Q: The target is a DUF1918 domain-containing protein from Actinomycetes.

Target sequence: MAAKFRTKDGHTVRFGSTVWGVNRQGPFVLVKPDSAPRGWVHVVSLDGSEVRLHAPQDITLYYLLNRS

Starting nanobody, numbered sequentially along the chain: QVQLQESGGGLVQAGGSLRLSCAVSGSGIDPVIMGWYRQAPGKQREFVASIDNDGFTKYRDSVKGRFTISRDNAKNTVYLQMNSLKPEDTAVYYCNALILFLGSGYLSRRYWGQGTQVTVSS

Folding the sequences together gives this model.
């Protein structure tokens, strides 16, 4: 089964979903990291300039589905 | 096997328009980000525009308001409508896609097209 993540604003997202960082950062797309602990995720900026590695709980702490 | 096929480049006078297309083909793929980069002679490749599955876009500041990126998800094709072209837009334009493979593991890979020349004469 594909991994699921909970956003700060209470939505479920998955690999391929677009999310927004707090403080008006983003958007980012969630992708599976090549080499990381199970359940970890990359967020990738649309221009490819930024790739951030996160534990699943970081998605809940720092990312929103709905732009604020 | 994934293939990216660009089309729509050419020679145009300043102030003119061109529309680039890039079709992404392959089995079991989801192109989650598609976009365009460009490279002029003697310069580094630079980001132009991108669009994700949900239709969110990002543009290089110098093309904002002149270029519009769009996609047709049924055809896995991305388009770049380039209006009000300037000589400084002259470059080889490369299609780029970040693709999830929907098979085991949801692997992701970034693919590049071969490039299409855009030349804007004054």
């Amino acid at each position: 089964m594909a991994a699921k993540f909970r956003t700060k604003d209470g939505h479920t997202v998955r690999f391929g979903s677009t999310v927004w960082g707090v403080n008006r950062q983003g958007p980012f797309v969630l992708v599976k990291p090549d080499s990381a602990p199970r359940g970890w995720v990359h967020v990738v900026s649309l221009d490819g300039s930024e790739v951030r590695l996160h534990a699943p709980q970081d998605i809940t702490l720092y990312y929103l589905l709905n732009r604020s | 096997q994934v293939q990216l096929q660009e089309s729509g480049g050419g020679l145009v006078q300043a102030g003119g328009s061109l529309r680039l297309s890039c079709a992404v083909s392959g089995s079991g793929i989801d192109p989650v980000i598609m976009g365009w980069y460009r490279q002029a002679p003697g310069k580094q490749r630079e980001f132009v525009a991108s669009i994700d599955n949900d239709g969110f876009t990002k543009y290089r500041d110098s093309v904002k308001g002149r270029f519009t990126i769009s996609r047709d998800n049924a055809k896995n094709t991305v388009y770049l409508q380039m209006n009000s072209l300037k000589p400084e837009d002259t470059a080889v334009y490369y299609c780029n896609a970040l693709i999830l493979f929907l098979g085991s593991g949801y692997l992701s890979r970034r693919y590049w097209g071969q490039g299409t020349q855009v030349t804007v004469s004054s």

A: All structures and binding effects here are computed predictions that would need testing by experiment.

Q: The binder's F56, in CDR2, rests against target T18, W20 and P27. What does F56G do?

A: It ranks far lower, with no reliable bound structure predicted. Glycine has no side chain, so it probably leaves this largely nonpolar patch uncovered.

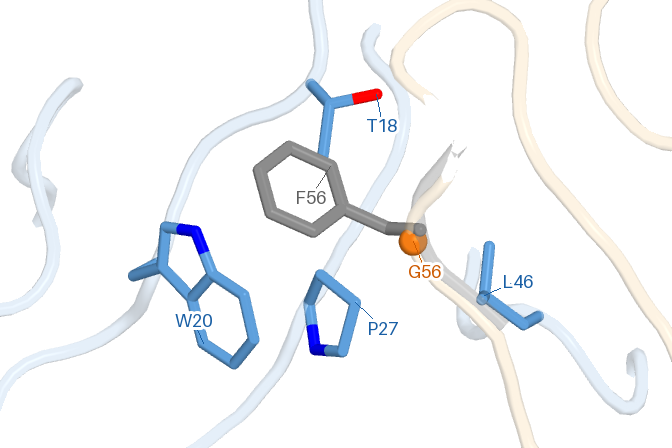
F56G beside target T18, W20 and P27, with close-ups showing the old side chain in gray, the new in orange and the target in blue. Each close-up shows one of several predicted models, with close polar atoms joined by dashes; some don't hold up in repeat predictions, and the text doesn't count them.

Q: Binder D52 hydrogen-bonds to target T18 and lies against T18 and L46. What about D52W?

A: Predicted affinity is far lower, and the binder's placement becomes uncertain. Tryptophan is likely too bulky for this space.

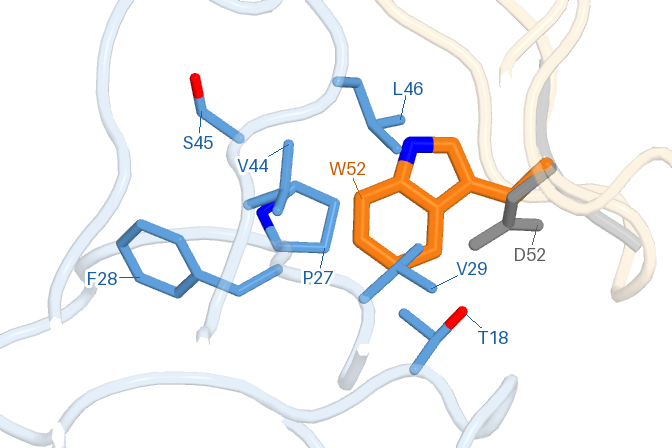
D52W laid onto the earlier design's pose, near target T18, P27, V29 and L46.

Q: In CDR3, G105 only grazes target K32. How does G105E fare?

A: It ranks about level, so the parent sequence stays. The glutamate forms a salt bridge with K32, but water may compete too well for those charges to allow a gain.

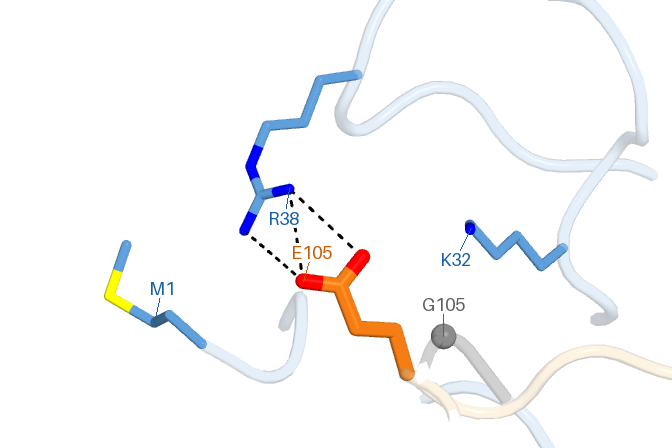
G105E with target M1, K32 and R38.

Q: And D52M, replacing the aspartate that bonds to target T18?

A: It comes out behind in the prediction. Methionine touches target T18, P27, F28 and L46 but lacks the hydrogen bond. Binder D54 gains a bond to T18 and binder K58 a salt bridge to target D47, while binder F56 loses touch with T18. A compact polar residue seems to suit this spot better.

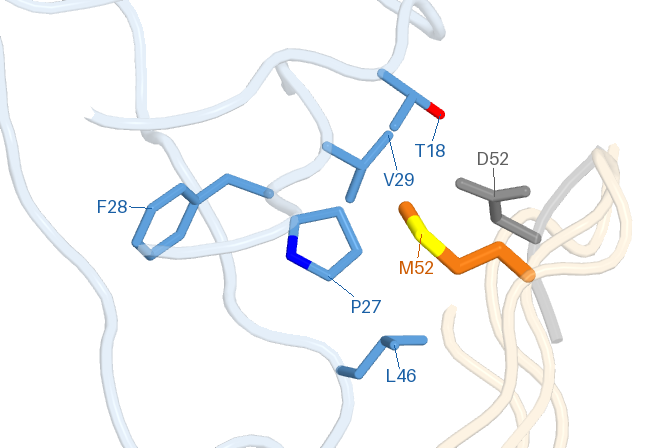
D52M with target T18, P27, F28 and L46.

Q: Y106 in CDR3 leans on target A2 and F15. What happens with Y106G?

A: It ranks higher and becomes the parent sequence. The ring's contacts give way to a hydrogen bond between the backbones of G106 and target K32. Perhaps the large, rigid ring keeps the loop from settling well.

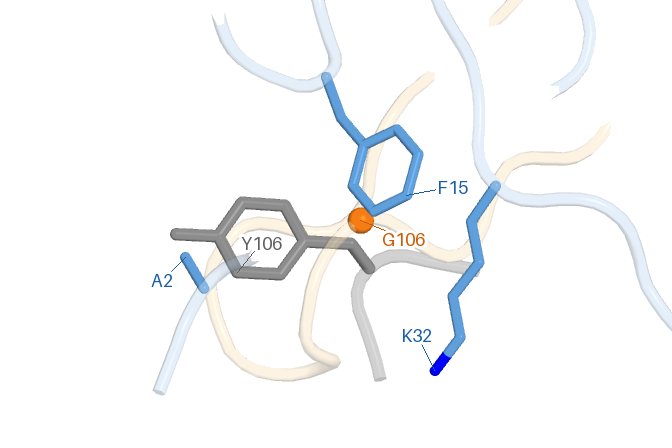
Y106G with target A2, F15 and K32.

Q: L100 in CDR3 sits against target F15. Does L100I matter?

A: Predicted affinity is about unchanged, and leucine stays. Isoleucine reaches target V31 as well as F15, but these similar hydrophobic residues apparently serve equally well.

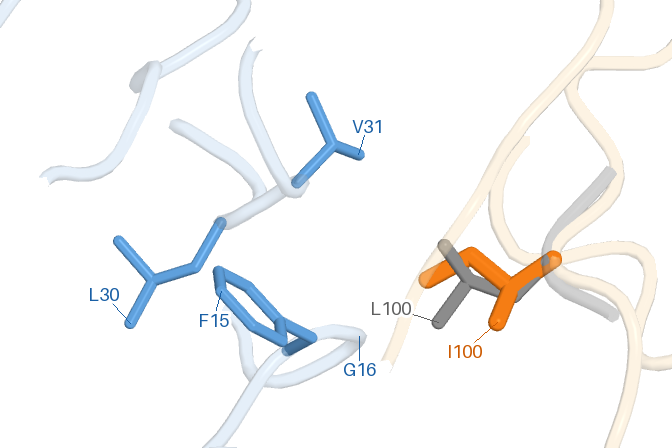
L100I with target F15 and V31.

Q: T57 in CDR2 just brushes target L46. What comes of T57F?

A: It roughly ties and is not kept. The ring hardly reaches L46 either, and a new salt bridge between binder K58 and target D47 brings no evident benefit.

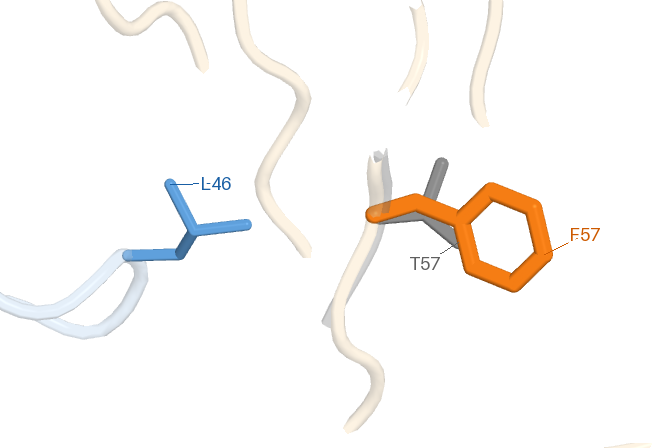
T57F with target L46.

Q: Binder D52 still bonds to target T18 and touches L46. How about D52N?

A: This mutation is expected to enhance affinity greatly, and it joins the parent sequence. Asparagine keeps both contacts. Binder D54 gains a hydrogen bond to T18, while G106 loses its backbone bond to target K32. The D54 bond also appears with D52M, so it is unlikely to be the whole explanation. Asparagine probably preserves the shape and hydrogen bonding while avoiding the cost of burying a charge beside L46.

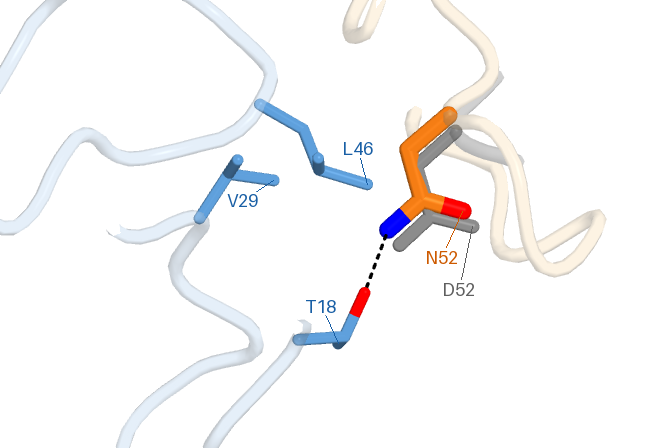
D52N with target T18, V29 and L46.

Q: G103 in CDR3 has no lasting contact with the target. What does G103D change?

A: The ranking hardly moves, and glycine stays. Aspartate finds no stable partner either.

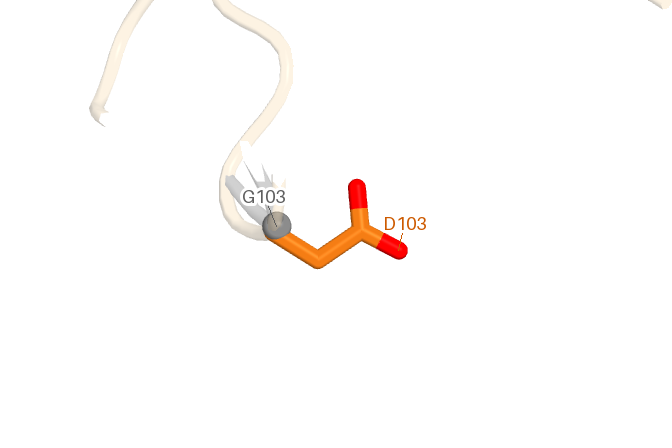
G103D, with no target residue close enough to draw.

Q: S108 in CDR3 lies against target V31. And S108V?

A: It falls far behind in the prediction. Valine still meets V31, but binder D54 and F56 both lose their contacts with target T18. The branched side chain may shift how the binder sits, disturbing CDR2.

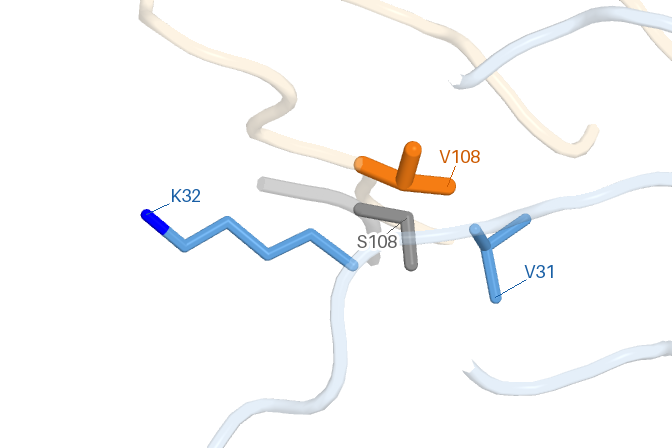
S108V with target V31 and K32.

Q: With N52 in place, binder L100 still touches target F15. How does L100I do in this trial?

A: Again it ranks about the same and is not kept, despite the added contact with target V31.

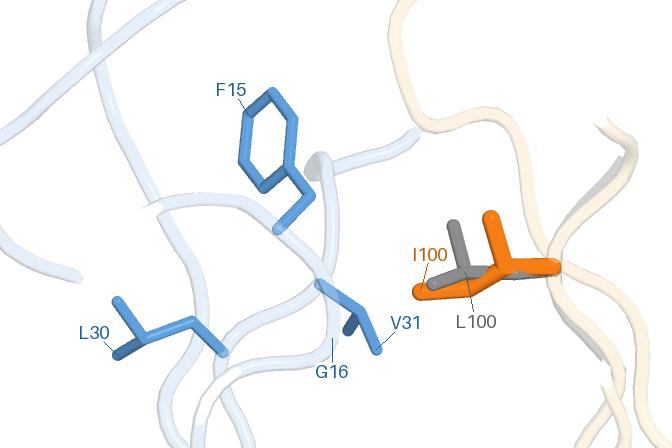
L100I with target F15, G16, L30 and V31.

Q: Binder G105 skims target F15 and K32. What about G105A?

A: No real change in affinity is expected, so glycine stays. The added methyl leaves those contacts just as faint.

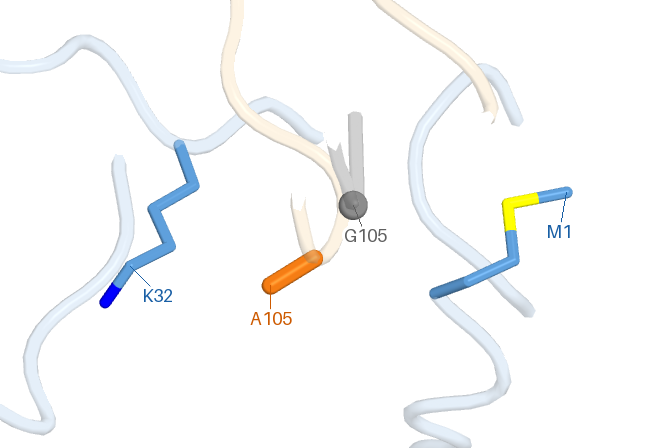
G105A with target M1 and K32.

Q: R110 in CDR3 lightly touches target V44 and G48. What follows from R110H?

A: It comes out about even, and arginine stays. Histidine makes no consistent contact, suggesting that those light touches contribute little.

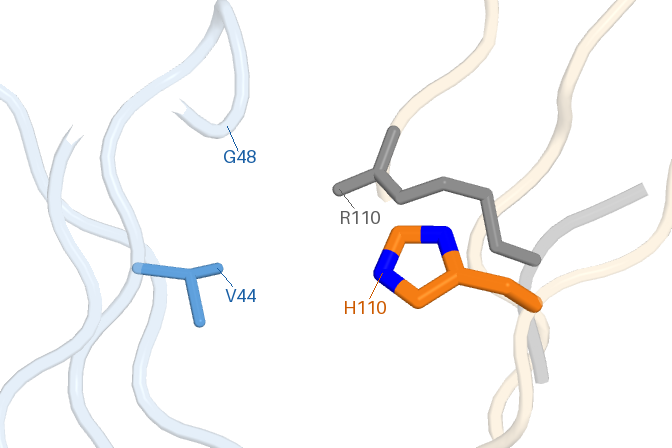
R110H with target V44 and G48.

Q: S104 in CDR3 scarcely reaches target K32. How does S104Q compare?

A: It ranks alongside the parent sequence and is not adopted. Though longer, glutamine engages K32 no more closely.

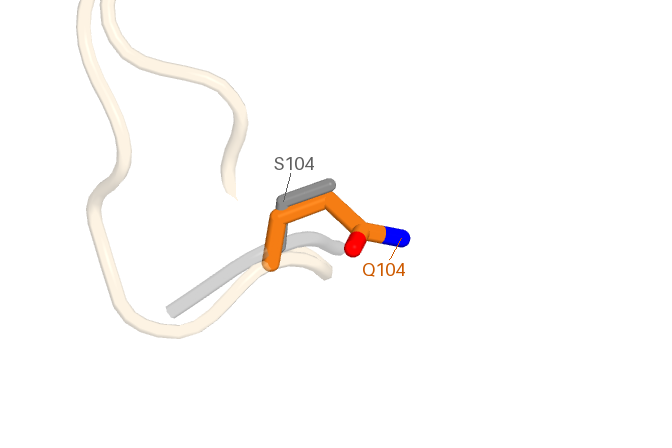
S104Q, with no target residue near enough to draw.

Q: V32 in the binder's CDR1 nestles against target V29. What does V32Y do?

A: It is expected to reduce affinity sharply. Tyrosine touches target G16, V29 and V31, but binder L100 loses target F15, and binder S108 loses V31. The larger ring probably crowds CDR3 off its patch.

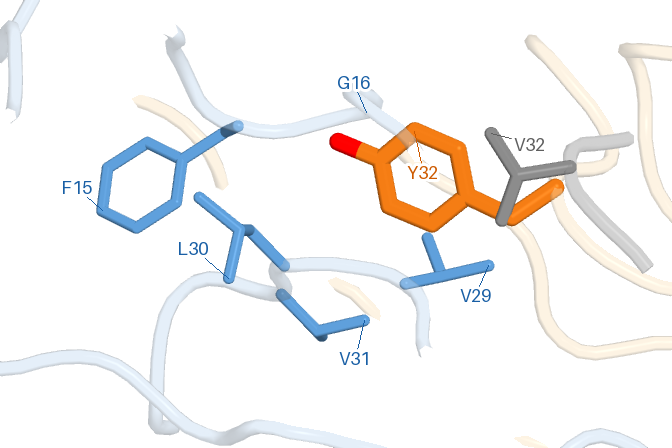
V32Y with target F15, G16, V29 and V31.

Q: L107 in CDR3 makes glancing contact with target K32 and D34. And L107F?

A: Predicted affinity is similar, so leucine stays. The ring only brushes the same charged residues, which likely offer it little extra nonpolar surface.

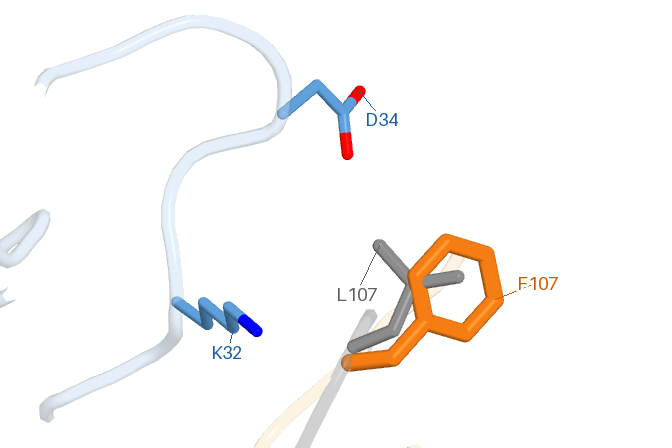
L107F with target K32 and D34.

Q: Binder G106 now only grazes target F15 and K32. What happens with G106L?

A: It comes out ahead in the prediction and is carried forward. Leucine settles against F15. Since the original tyrosine also touches F15, fit seems to matter more than contact alone: a smaller aliphatic side chain may cover the ring without straining the loop.

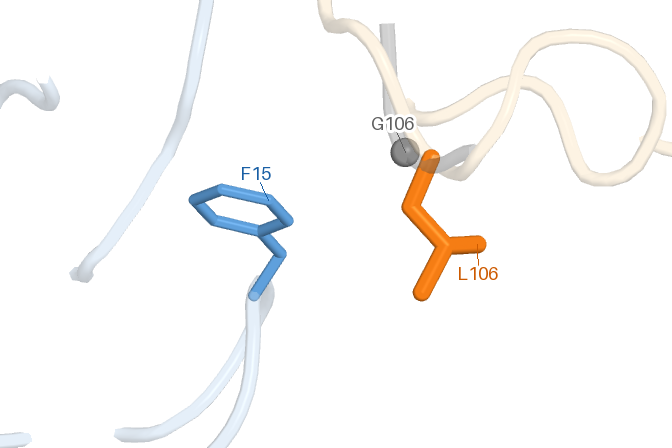
G106L with target F15.

Q: S50 in CDR2 hydrogen-bonds to the backbone of target L46. How does S50F fare?

A: It ranks far lower, and no dependable binding arrangement emerges. Phenylalanine lacks the hydroxyl for that bond and probably cannot fit so close to the target's backbone.

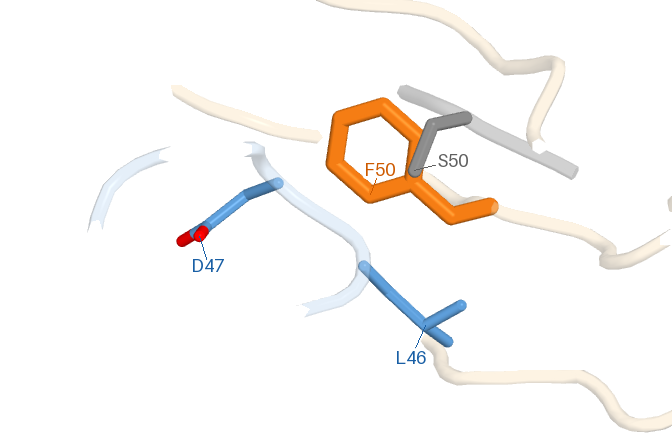
S50F with target L46 and D47.

Q: Which design is best overall?

A: The one carrying D52N and Y106L, the latter reached by way of glycine. It ranks far higher than the start, and its interface is predicted with confidence.

Final sequence: QVQLQESGGGLVQAGGSLRLSCAVSGSGIDPVIMGWYRQAPGKQREFVASINNDGFTKYRDSVKGRFTISRDNAKNTVYLQMNSLKPEDTAVYYCNALILFLGSGLLSRRYWGQGTQVTVSS

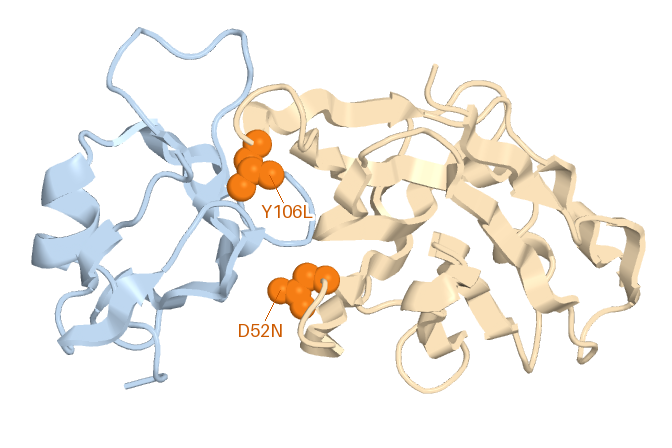
The final complex, with the target pale blue, the binder pale orange and the side chains that differ from the start as orange spheres.

Q: What does this target want from a binder?

A: The predictions favor a closely fitted CDR2: small S50 bonding to the backbone of target L46, neutral N52 joining D54 in bonding to target T18, and aromatic F56 covering target T18, W20 and P27. They also favor moderately sized hydrophobic residues, with binder V32 on target V29, and L106 plus leucine or isoleucine at 100 on target F15.

In the final model, binder I33 also meets target V29 and L46, while binder Y37, F47 and K58 gather at target D47. Binder L107 lies along target K32 and D34, S108 touches target V31 and bonds to the K32 backbone, and R109 forms a salt bridge with D34. Of these supporting positions, only 107 and 108 are varied in the trials.

The predictions disfavor large side chains at binder positions 32, 50 and 52, valine at 108 and loss of the ring at 56. Mutations at the fringe of the interface make little predicted difference, even when they add a salt bridge.